Biochemist: The target is a polyketide cyclase from leotiomyceta: MSLLAVESHNNITRSTSNVFAFVSSPSNWAGLHPGSKKIIGEGVTGSAAVGTRFVEVIDDDNGNVFDASWMIIRSINDELFQFQFPSDFARGPFQEIVITYNVTPEADGSMAFTRRMASWIRPGIDAEKLISFSKNDMHNQYMANVKAKVERR

The starting design is a 70-residue minibinder: VSEETKKRIAELKKRNQELIDAGLNQSPEYVKFQGEALEEIQKVEDEEDFRALMSTLSDLAFEAFDKGQN

The two are predicted to dock like this:
């Protein structure tokens, strides 16, 4: 088993409550990651409650469609939102993923949005070659997309 | 959250800190600790206890890796 921890930061020129309301509503997530096509489930519009389970449909544009199952495990209004996917053999290299969103005021009056992804990688997988965990590639694009969408609201 | 789970959370935090203090937080021993803890947590049936344990294990990983991941 390997453990991979990736942290990404962005500044968003909106209030803490506006940023939190956007990122804590799974119905807003489609299109943030290039492969994220839609969200299916109850309780996904508006800030999702702890224990909410839903599906994010991932399409790799090669004819493969993957259903990522998510469950909200911790939420502190205007501060922290945390979710995981349960173990699922159809998820390929991962035994577990936990994602944490933080919203934190900055000294310049902007809001810091932080995304932390902890990934437990199954034995025999080369974790260092998993491109979606690169800080300079997919994660930075994801963070820029969140900023752009929140700031348009 | 059950009293048994609160005790387990405290044990995980203590062991995580011991490994950090020993300079082992990026070692194979740390990865083994995390993997064994995850396997135990994934057997927990009570959802509230499971959520507390998973949240803890994730937070502990970032405490350990923040020391070497900048």
């Amino acid at each position: 088993m390997s453990l991979l921890a990736v942290e990404s930061h962005n500044n968003i020129t909106r209030s803490t409550s506006n940023v939190f309301a956007f990122v804590s509503s799974p119905s807003n997530w489609a299109g943030l990651h290039p492969g994220s096509k839609k969200i299916i489930g109850e309780g996904v519009t508006g800030s999702a409650a702890v224990g909410t389970r839903f599906v994010e449909v991932i399409d790799d544009d090669n004819g493969n469609v993957f259903d990522a199952s998510w469950m909200i495990i911790r939420s502190i209004n205007d501060e922290l939102f945390q979710f995981q996917f349960p173990s699922d053999f159809a998820r390929g290299p991962f035994q577990e993923i936990v994602i944490t969103y933080n919203v934190t005021p900055e000294a310049d009056g902007s809001m810091a949005f932080t995304r932390r992804m902890a990934s437990w990688i199954r034995p025999g997988i080369d974790a260092e070659k998993l491109i979606s965990f690169s800080k300079n590639d997919m994660h930075n694009q994801y963070m820029a997309n969140v900023k752009a969408k929140v700031e348009r609201r | 959250v059950s009293e048994e789970t609160k005790k387990r959370i405290a044990e995980l935090k203590k062991r995580n800190q011991e490994l950090i203090d020993a300079g082992l937080n990026q070692s194979p021993e740390y990865v083994k600790f995390q993997g064994e803890a995850l396997e135990e947590i994934q057997k927990v049936e009570d959802e509230e206890d499971f959520r507390a344990l998973m949240s803890t294990l994730s937070d502990l990983a970032f405490e350990a890796f923040d020391k070497g991941q900048n």

Where do they meet?

Structural biologist: The binder's second and third helices lie across a face made mostly of target strands. It offers hydrophobic residues such as L3, M71 and W120 among polar and charged ones such as Q82, R53 and R74. All structures and binding effects here are computed predictions, not measurements. Each variant is compared with the incumbent, the best design so far.

Biochemist: What does the mutation D59F do in helix 3?

Structural biologist: It is predicted to destabilize the complex severely. D59 forms a salt bridge with target R74, which phenylalanine cannot replace. The binder shifts, and the ring lies against target V65 and F66 instead. The charge pair probably helps position the helix, and D59 stays.

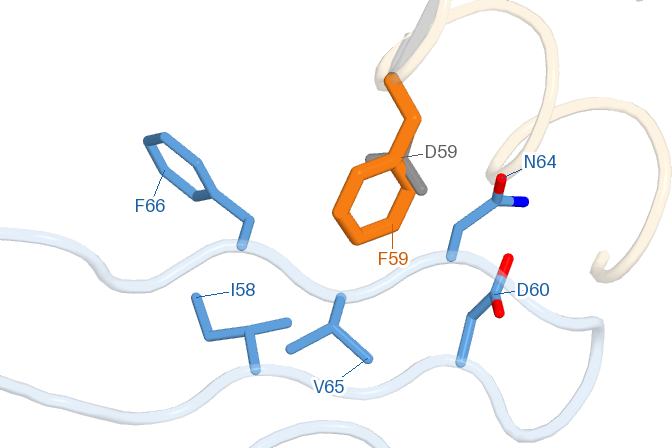
D59F near target N64, V65 and F66, with the old binder laid onto the new pose, the old side chain gray, the new one orange and target residues blue. In every panel, a dashed line is a polar contact in that particular model; a bond that most other predictions lack is treated as absent in the text.

Biochemist: And L57K, on the same helix?

Structural biologist: A large destabilization is predicted. Lysine still touches target W120, as leucine does, but binder M54 loses its contact with that ring. A charge may be poorly tolerated in this hydrophobic cluster, so leucine remains.

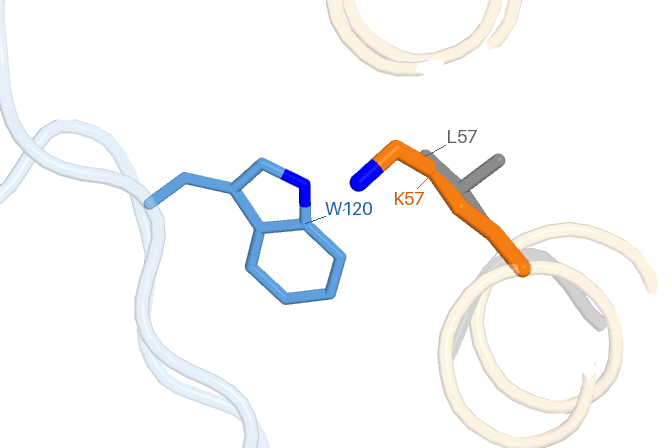
L57K beside target W120.

Biochemist: What about Q69I, in the binder's C-terminal loop?

Structural biologist: Predicted stability is about the same, and the incumbent stands. Neither residue holds a steady target contact. Binder F50 picks up target S87, without evident benefit.

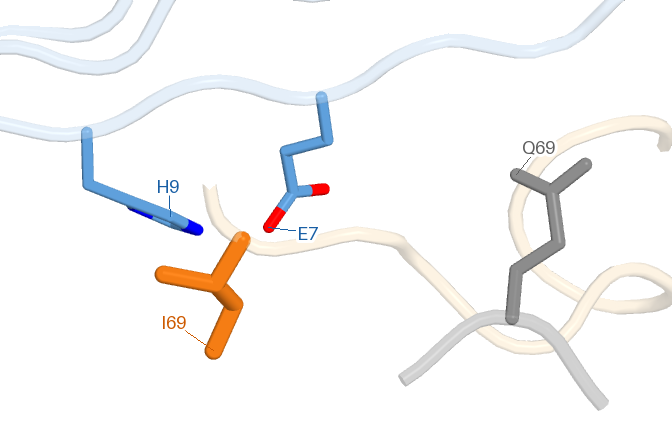
Q69I with target E7 and H9, the old binder superimposed on the new pose.

Biochemist: And Q69N?

Structural biologist: It is predicted to be neutral too, and is not kept. Like glutamine, the shorter amide finds no lasting partner, and a new contact between binder R51 and target M71 makes little apparent difference.

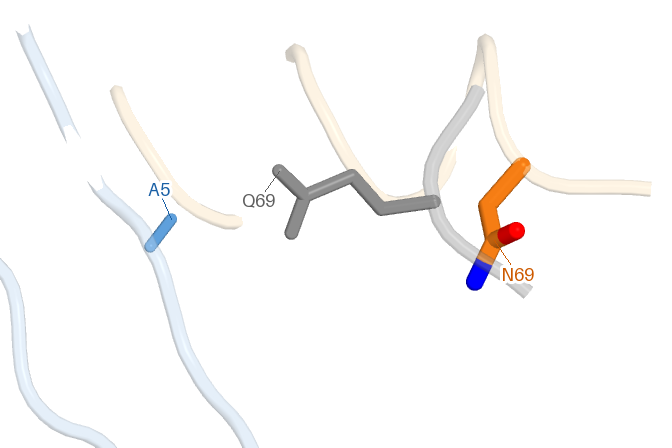
Q69N with target A5.

Biochemist: What happens next door, with G68F?

Structural biologist: This mutation is predicted to stabilize the complex, and the variant becomes the incumbent. Glycine has no steady contact, whereas the F68 backbone hydrogen-bonds to the backbones of target A5 and E7. Binder K67 now rests against both, and Q69 hydrogen-bonds to target E7. Binder F65 leaves target A5, and binder D66 no longer sits near the like charge of E7. Replacing flexible glycine may help the tail settle along the target strand.

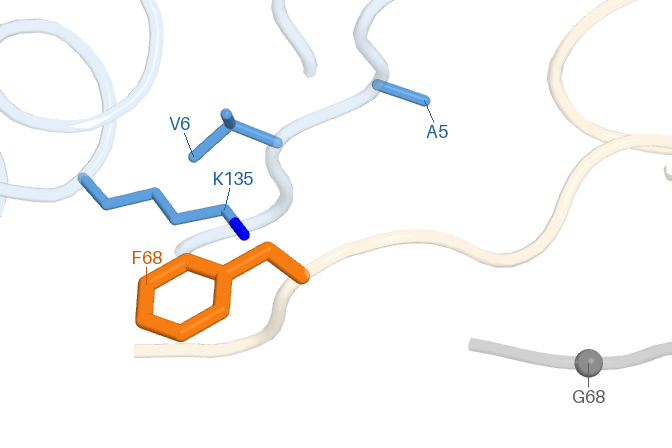
G68F with target A5, V6 and K135, the old binder laid onto the new pose.

Biochemist: How does Y30D fare, in helix 2?

Structural biologist: It is predicted to destabilize the complex greatly and is dropped. In the incumbent, Y30 lies against target L3; aspartate, short and charged, holds nothing. Binder L38 gains target M1, but V31 loses it, and binder Q34 and M54 both lose target W120. The ring seems to support its neighbours' contacts.

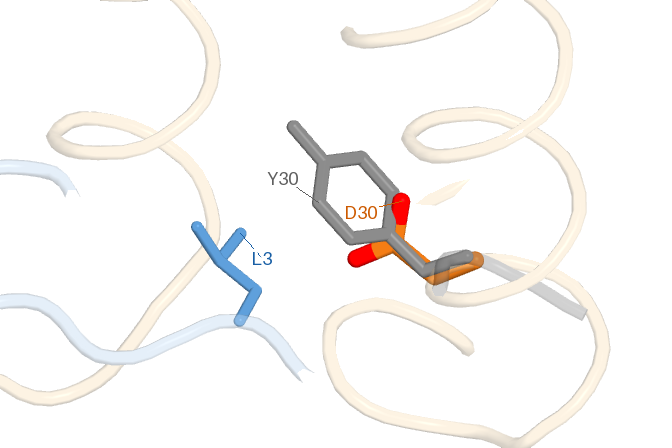
Y30D beside target L3.

Biochemist: And F65M, back in the loop?

Structural biologist: No appreciable change is predicted, so F65 stays. Methionine takes over the ring's contact with target L3, although binder K67 loses target A5. Another sizeable hydrophobic side chain apparently serves here.

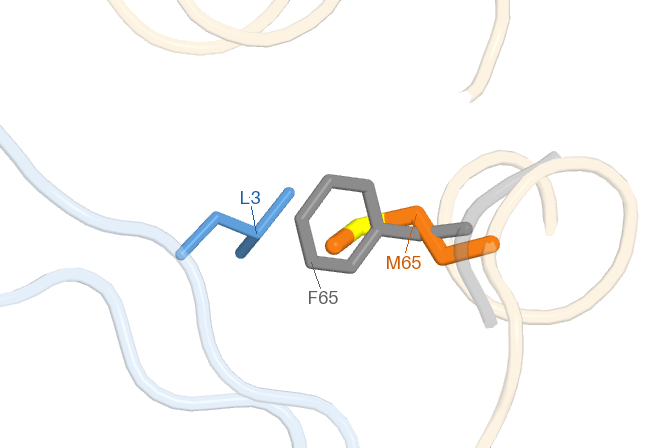
F65M next to target L3.

Biochemist: What does Y30M do?

Structural biologist: The prediction is a less stable complex, so tyrosine remains. Methionine fails to hold target L3, binder V31 loses target M1, and binder Q34 loses target L3 and W120. New contacts elsewhere, including binder A61 with W120, do not compensate. The penalty is smaller than with aspartate, suggesting that hydrophobicity helps but tyrosine's shape matters too.

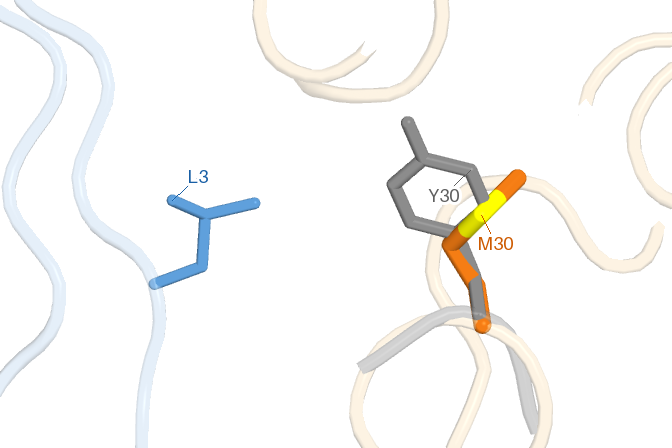
Y30M with target L3.

Biochemist: And L57S, in helix 3?

Structural biologist: It is predicted to destabilize the complex and is set aside. Small, polar serine only grazes target W120, where leucine sits against the ring, although binder F68 gains target L4 and I131. Together with L57K, this suggests the position needs both reach and nonpolar character.

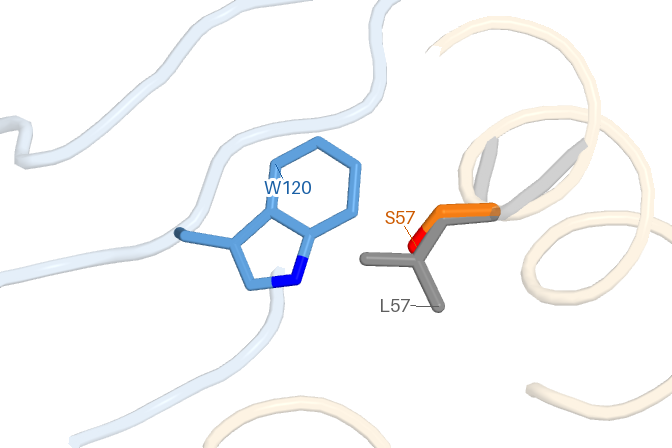
L57S beside target W120.

Biochemist: Further along that helix, what about F62L?

Structural biologist: Leucine is predicted to stabilize the complex, and it joins G68F in the incumbent. F62 touches target A5, V6, R116, M117 and A118; leucine keeps only R116 and A118. Meanwhile binder Q69 settles against target E7, and binder N70 leaves target N140. The smaller residue may give the tail room, but the contacts alone do not explain the gain.

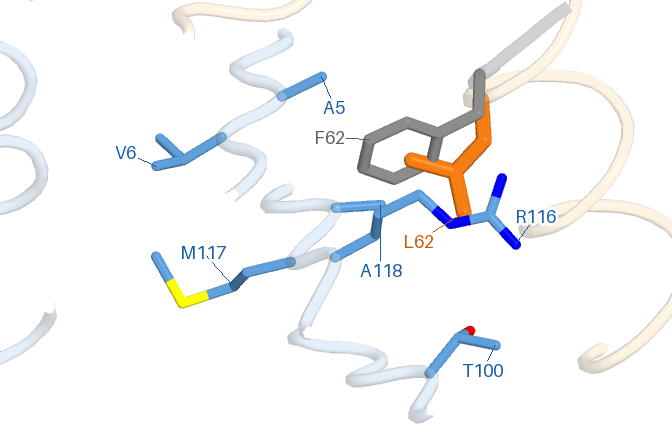
F62L among target A5, V6, R116, M117 and A118.

Biochemist: And then L62R?

Structural biologist: Strong destabilization is predicted, so leucine stays. Arginine forms a salt bridge with target E7, but gives up target A118 and brings its positive charge close to target R116. Binder K67 loses target A5 and E7, and binder D59 loses a hydrogen bond to target Q82. Repulsion and a disturbed tail plausibly outweigh the new charge pair.

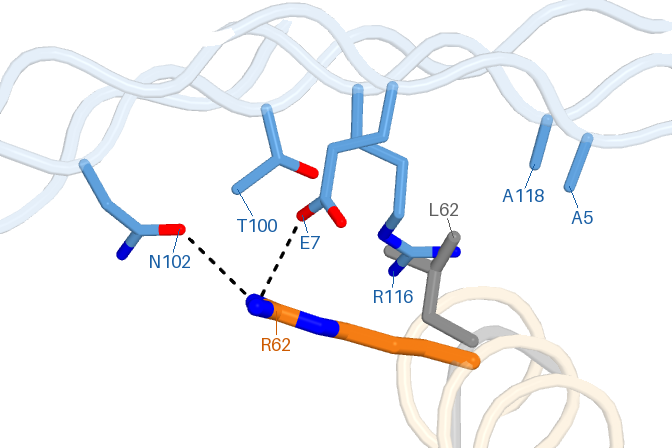
L62R with target E7, R116 and A118.

Biochemist: What does E39F do in helix 2?

Structural biologist: It leaves predicted stability essentially unchanged and is not adopted. Glutamate only brushes target Q95, and phenylalanine finds no steady partner, so the added hydrophobic surface appears to go unused.

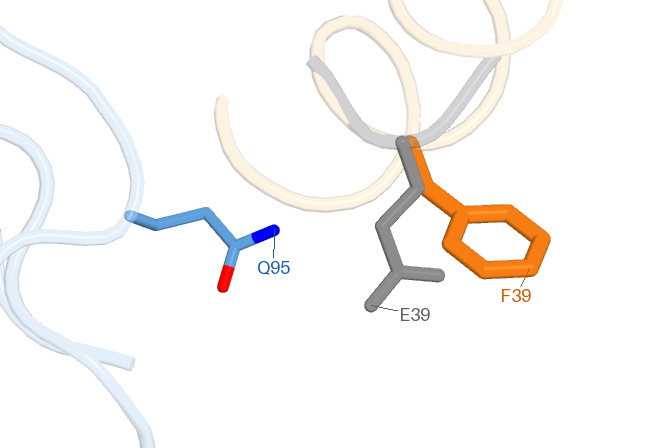
E39F near target Q95.

Biochemist: And N70K, at the binder's C-terminus?

Structural biologist: That is predicted to destabilize the complex, and asparagine is retained. N70 pairs its backbone with that of target E7 and both touches and hydrogen-bonds to target S8. Lysine keeps none of this. Binder K67 also loses target A5 and E7, and L62 loses target A118, as though the tail loosens from its tip.

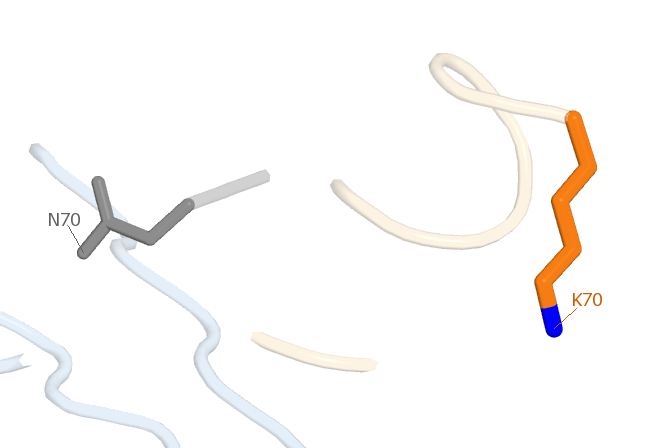
N70K with the old binder laid onto the new pose and no target residue near enough to draw.

Biochemist: How about R51I, in helix 3?

Structural biologist: The complex is predicted to be destabilized, so R51 stays. Arginine stretches across target V50, G51, M71 and I73, while isoleucine reaches only M71 and I73. Binder S55 gains a hydrogen bond to target R74, but that falls short. Arginine's length probably supplies useful packing surface.

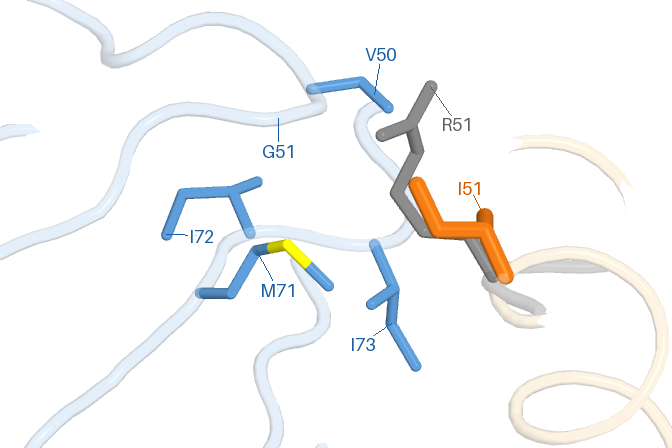
R51I with target V50, G51, M71 and I73.

Biochemist: What happens with F65G in the loop?

Structural biologist: It is predicted to destabilize the complex sharply and is discarded. Glycine gives up target L3 and scarcely reaches target A5. Binder K67 loses A5 too, and N70 loses its backbone bond to target E7. Since methionine is tolerated, hydrophobic bulk here probably anchors the tail.

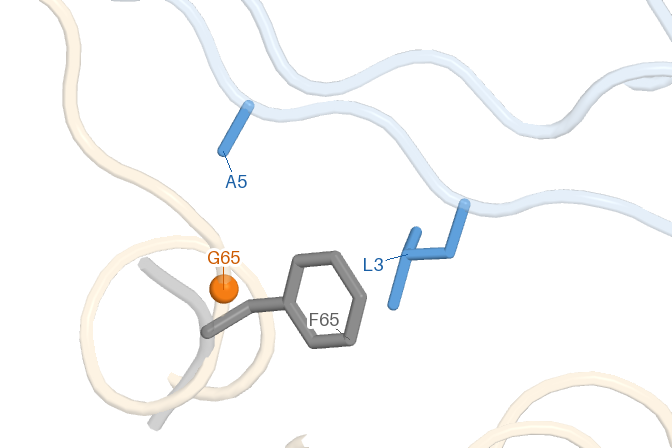
F65G near target L3 and A5.

Biochemist: And S55D, in helix 3?

Structural biologist: The predicted destabilization is large, and serine remains. Its hydrogen bond to target Q82 disappears, aspartate finds no steady replacement, and the binder moves. Binder E47 loses its salt bridge to target R53, while F50 and R51 lose target M71 and G51, respectively. A larger, charged group seems not to fit this spot.

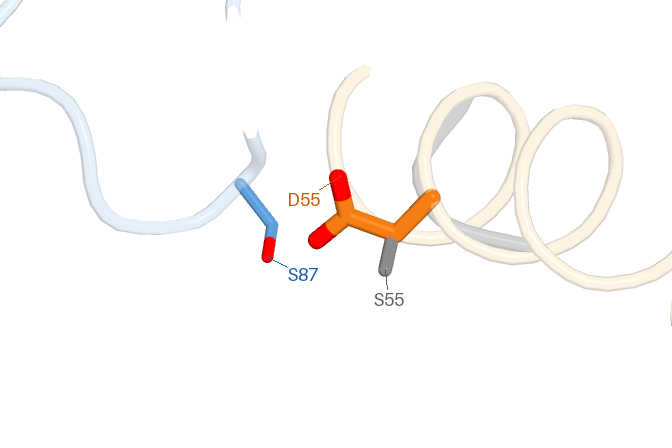
S55D with target S87, the old binder superimposed on the new pose.

Biochemist: What about L62K?

Structural biologist: It is predicted to destabilize the complex heavily, leaving the incumbent in place. Leucine contacts target R116 and A118, but this variant cannot be placed reliably, so its contacts offer no explanation. As with arginine, positive charge near R116 is a possible cause.

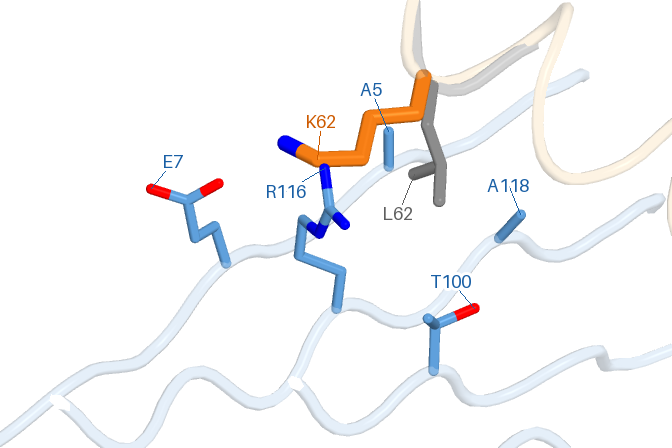
L62K laid onto the earlier design's pose, with target E7, R116 and A118.

Biochemist: And L38H, in helix 2?

Structural biologist: Histidine is predicted to destabilize the complex greatly and is not kept. It retains leucine's contacts with target Q95 and E96 and adds a hydrogen bond to E96, but loses target W120. Binder Q42 trades its hydrogen bonds with Q95 for one with target S87. The new polar bonds apparently cannot replace what is lost.

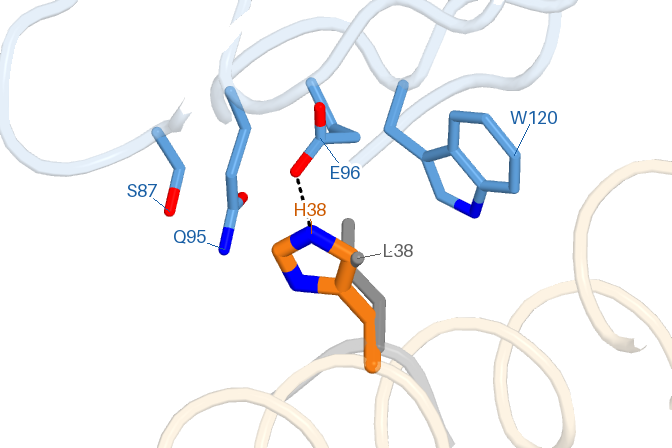
L38H among target S87, Q95, E96 and W120.

Biochemist: Which design is best overall?

Structural biologist: The one carrying G68F and F62L, which together are predicted to stabilize the complex greatly relative to the start, with a confidently modelled interface: VSEETKKRIAELKKRNQELIDAGLNQSPEYVKFQGEALEEIQKVEDEEDFRALMSTLSDLALEAFDKFQN

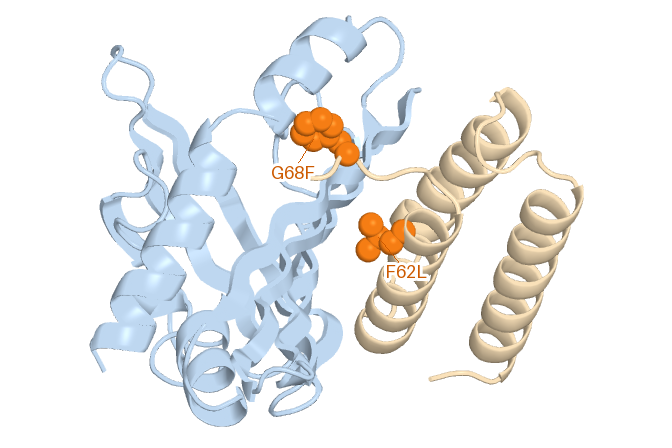
The final complex, with the target pale blue, the binder pale orange and the side chains from F62L and G68F as orange spheres.

Biochemist: So what does this target want from a binder?

Structural biologist: The predictions favor nonpolar cover for target W120 from binder L38, M54 and L57. For target L3, they favor tyrosine at binder position 30 and phenylalanine or methionine at 65. Leucine is the best residue tried at 62, beside target R116 and A118. Along helix 3, they favor long R51 across the target's V50 and I73 patch, small S55 bonded to target Q82, and acidic D59 paired with target R74.

They also favor a tail whose backbone pairs with target A5 and E7, with binder F68 against target V6 and K135, and N70 bonded to target S8. The substitutions tried at binder positions 39 and 69 make little difference. The predictions argue against positive charge at 57, 62 or 70, aspartate at 30 or 55, histidine at 38, and shrinking 51, 57 or 65 until contacts vanish. A new salt bridge or hydrogen bond is not enough when the surrounding contacts give way.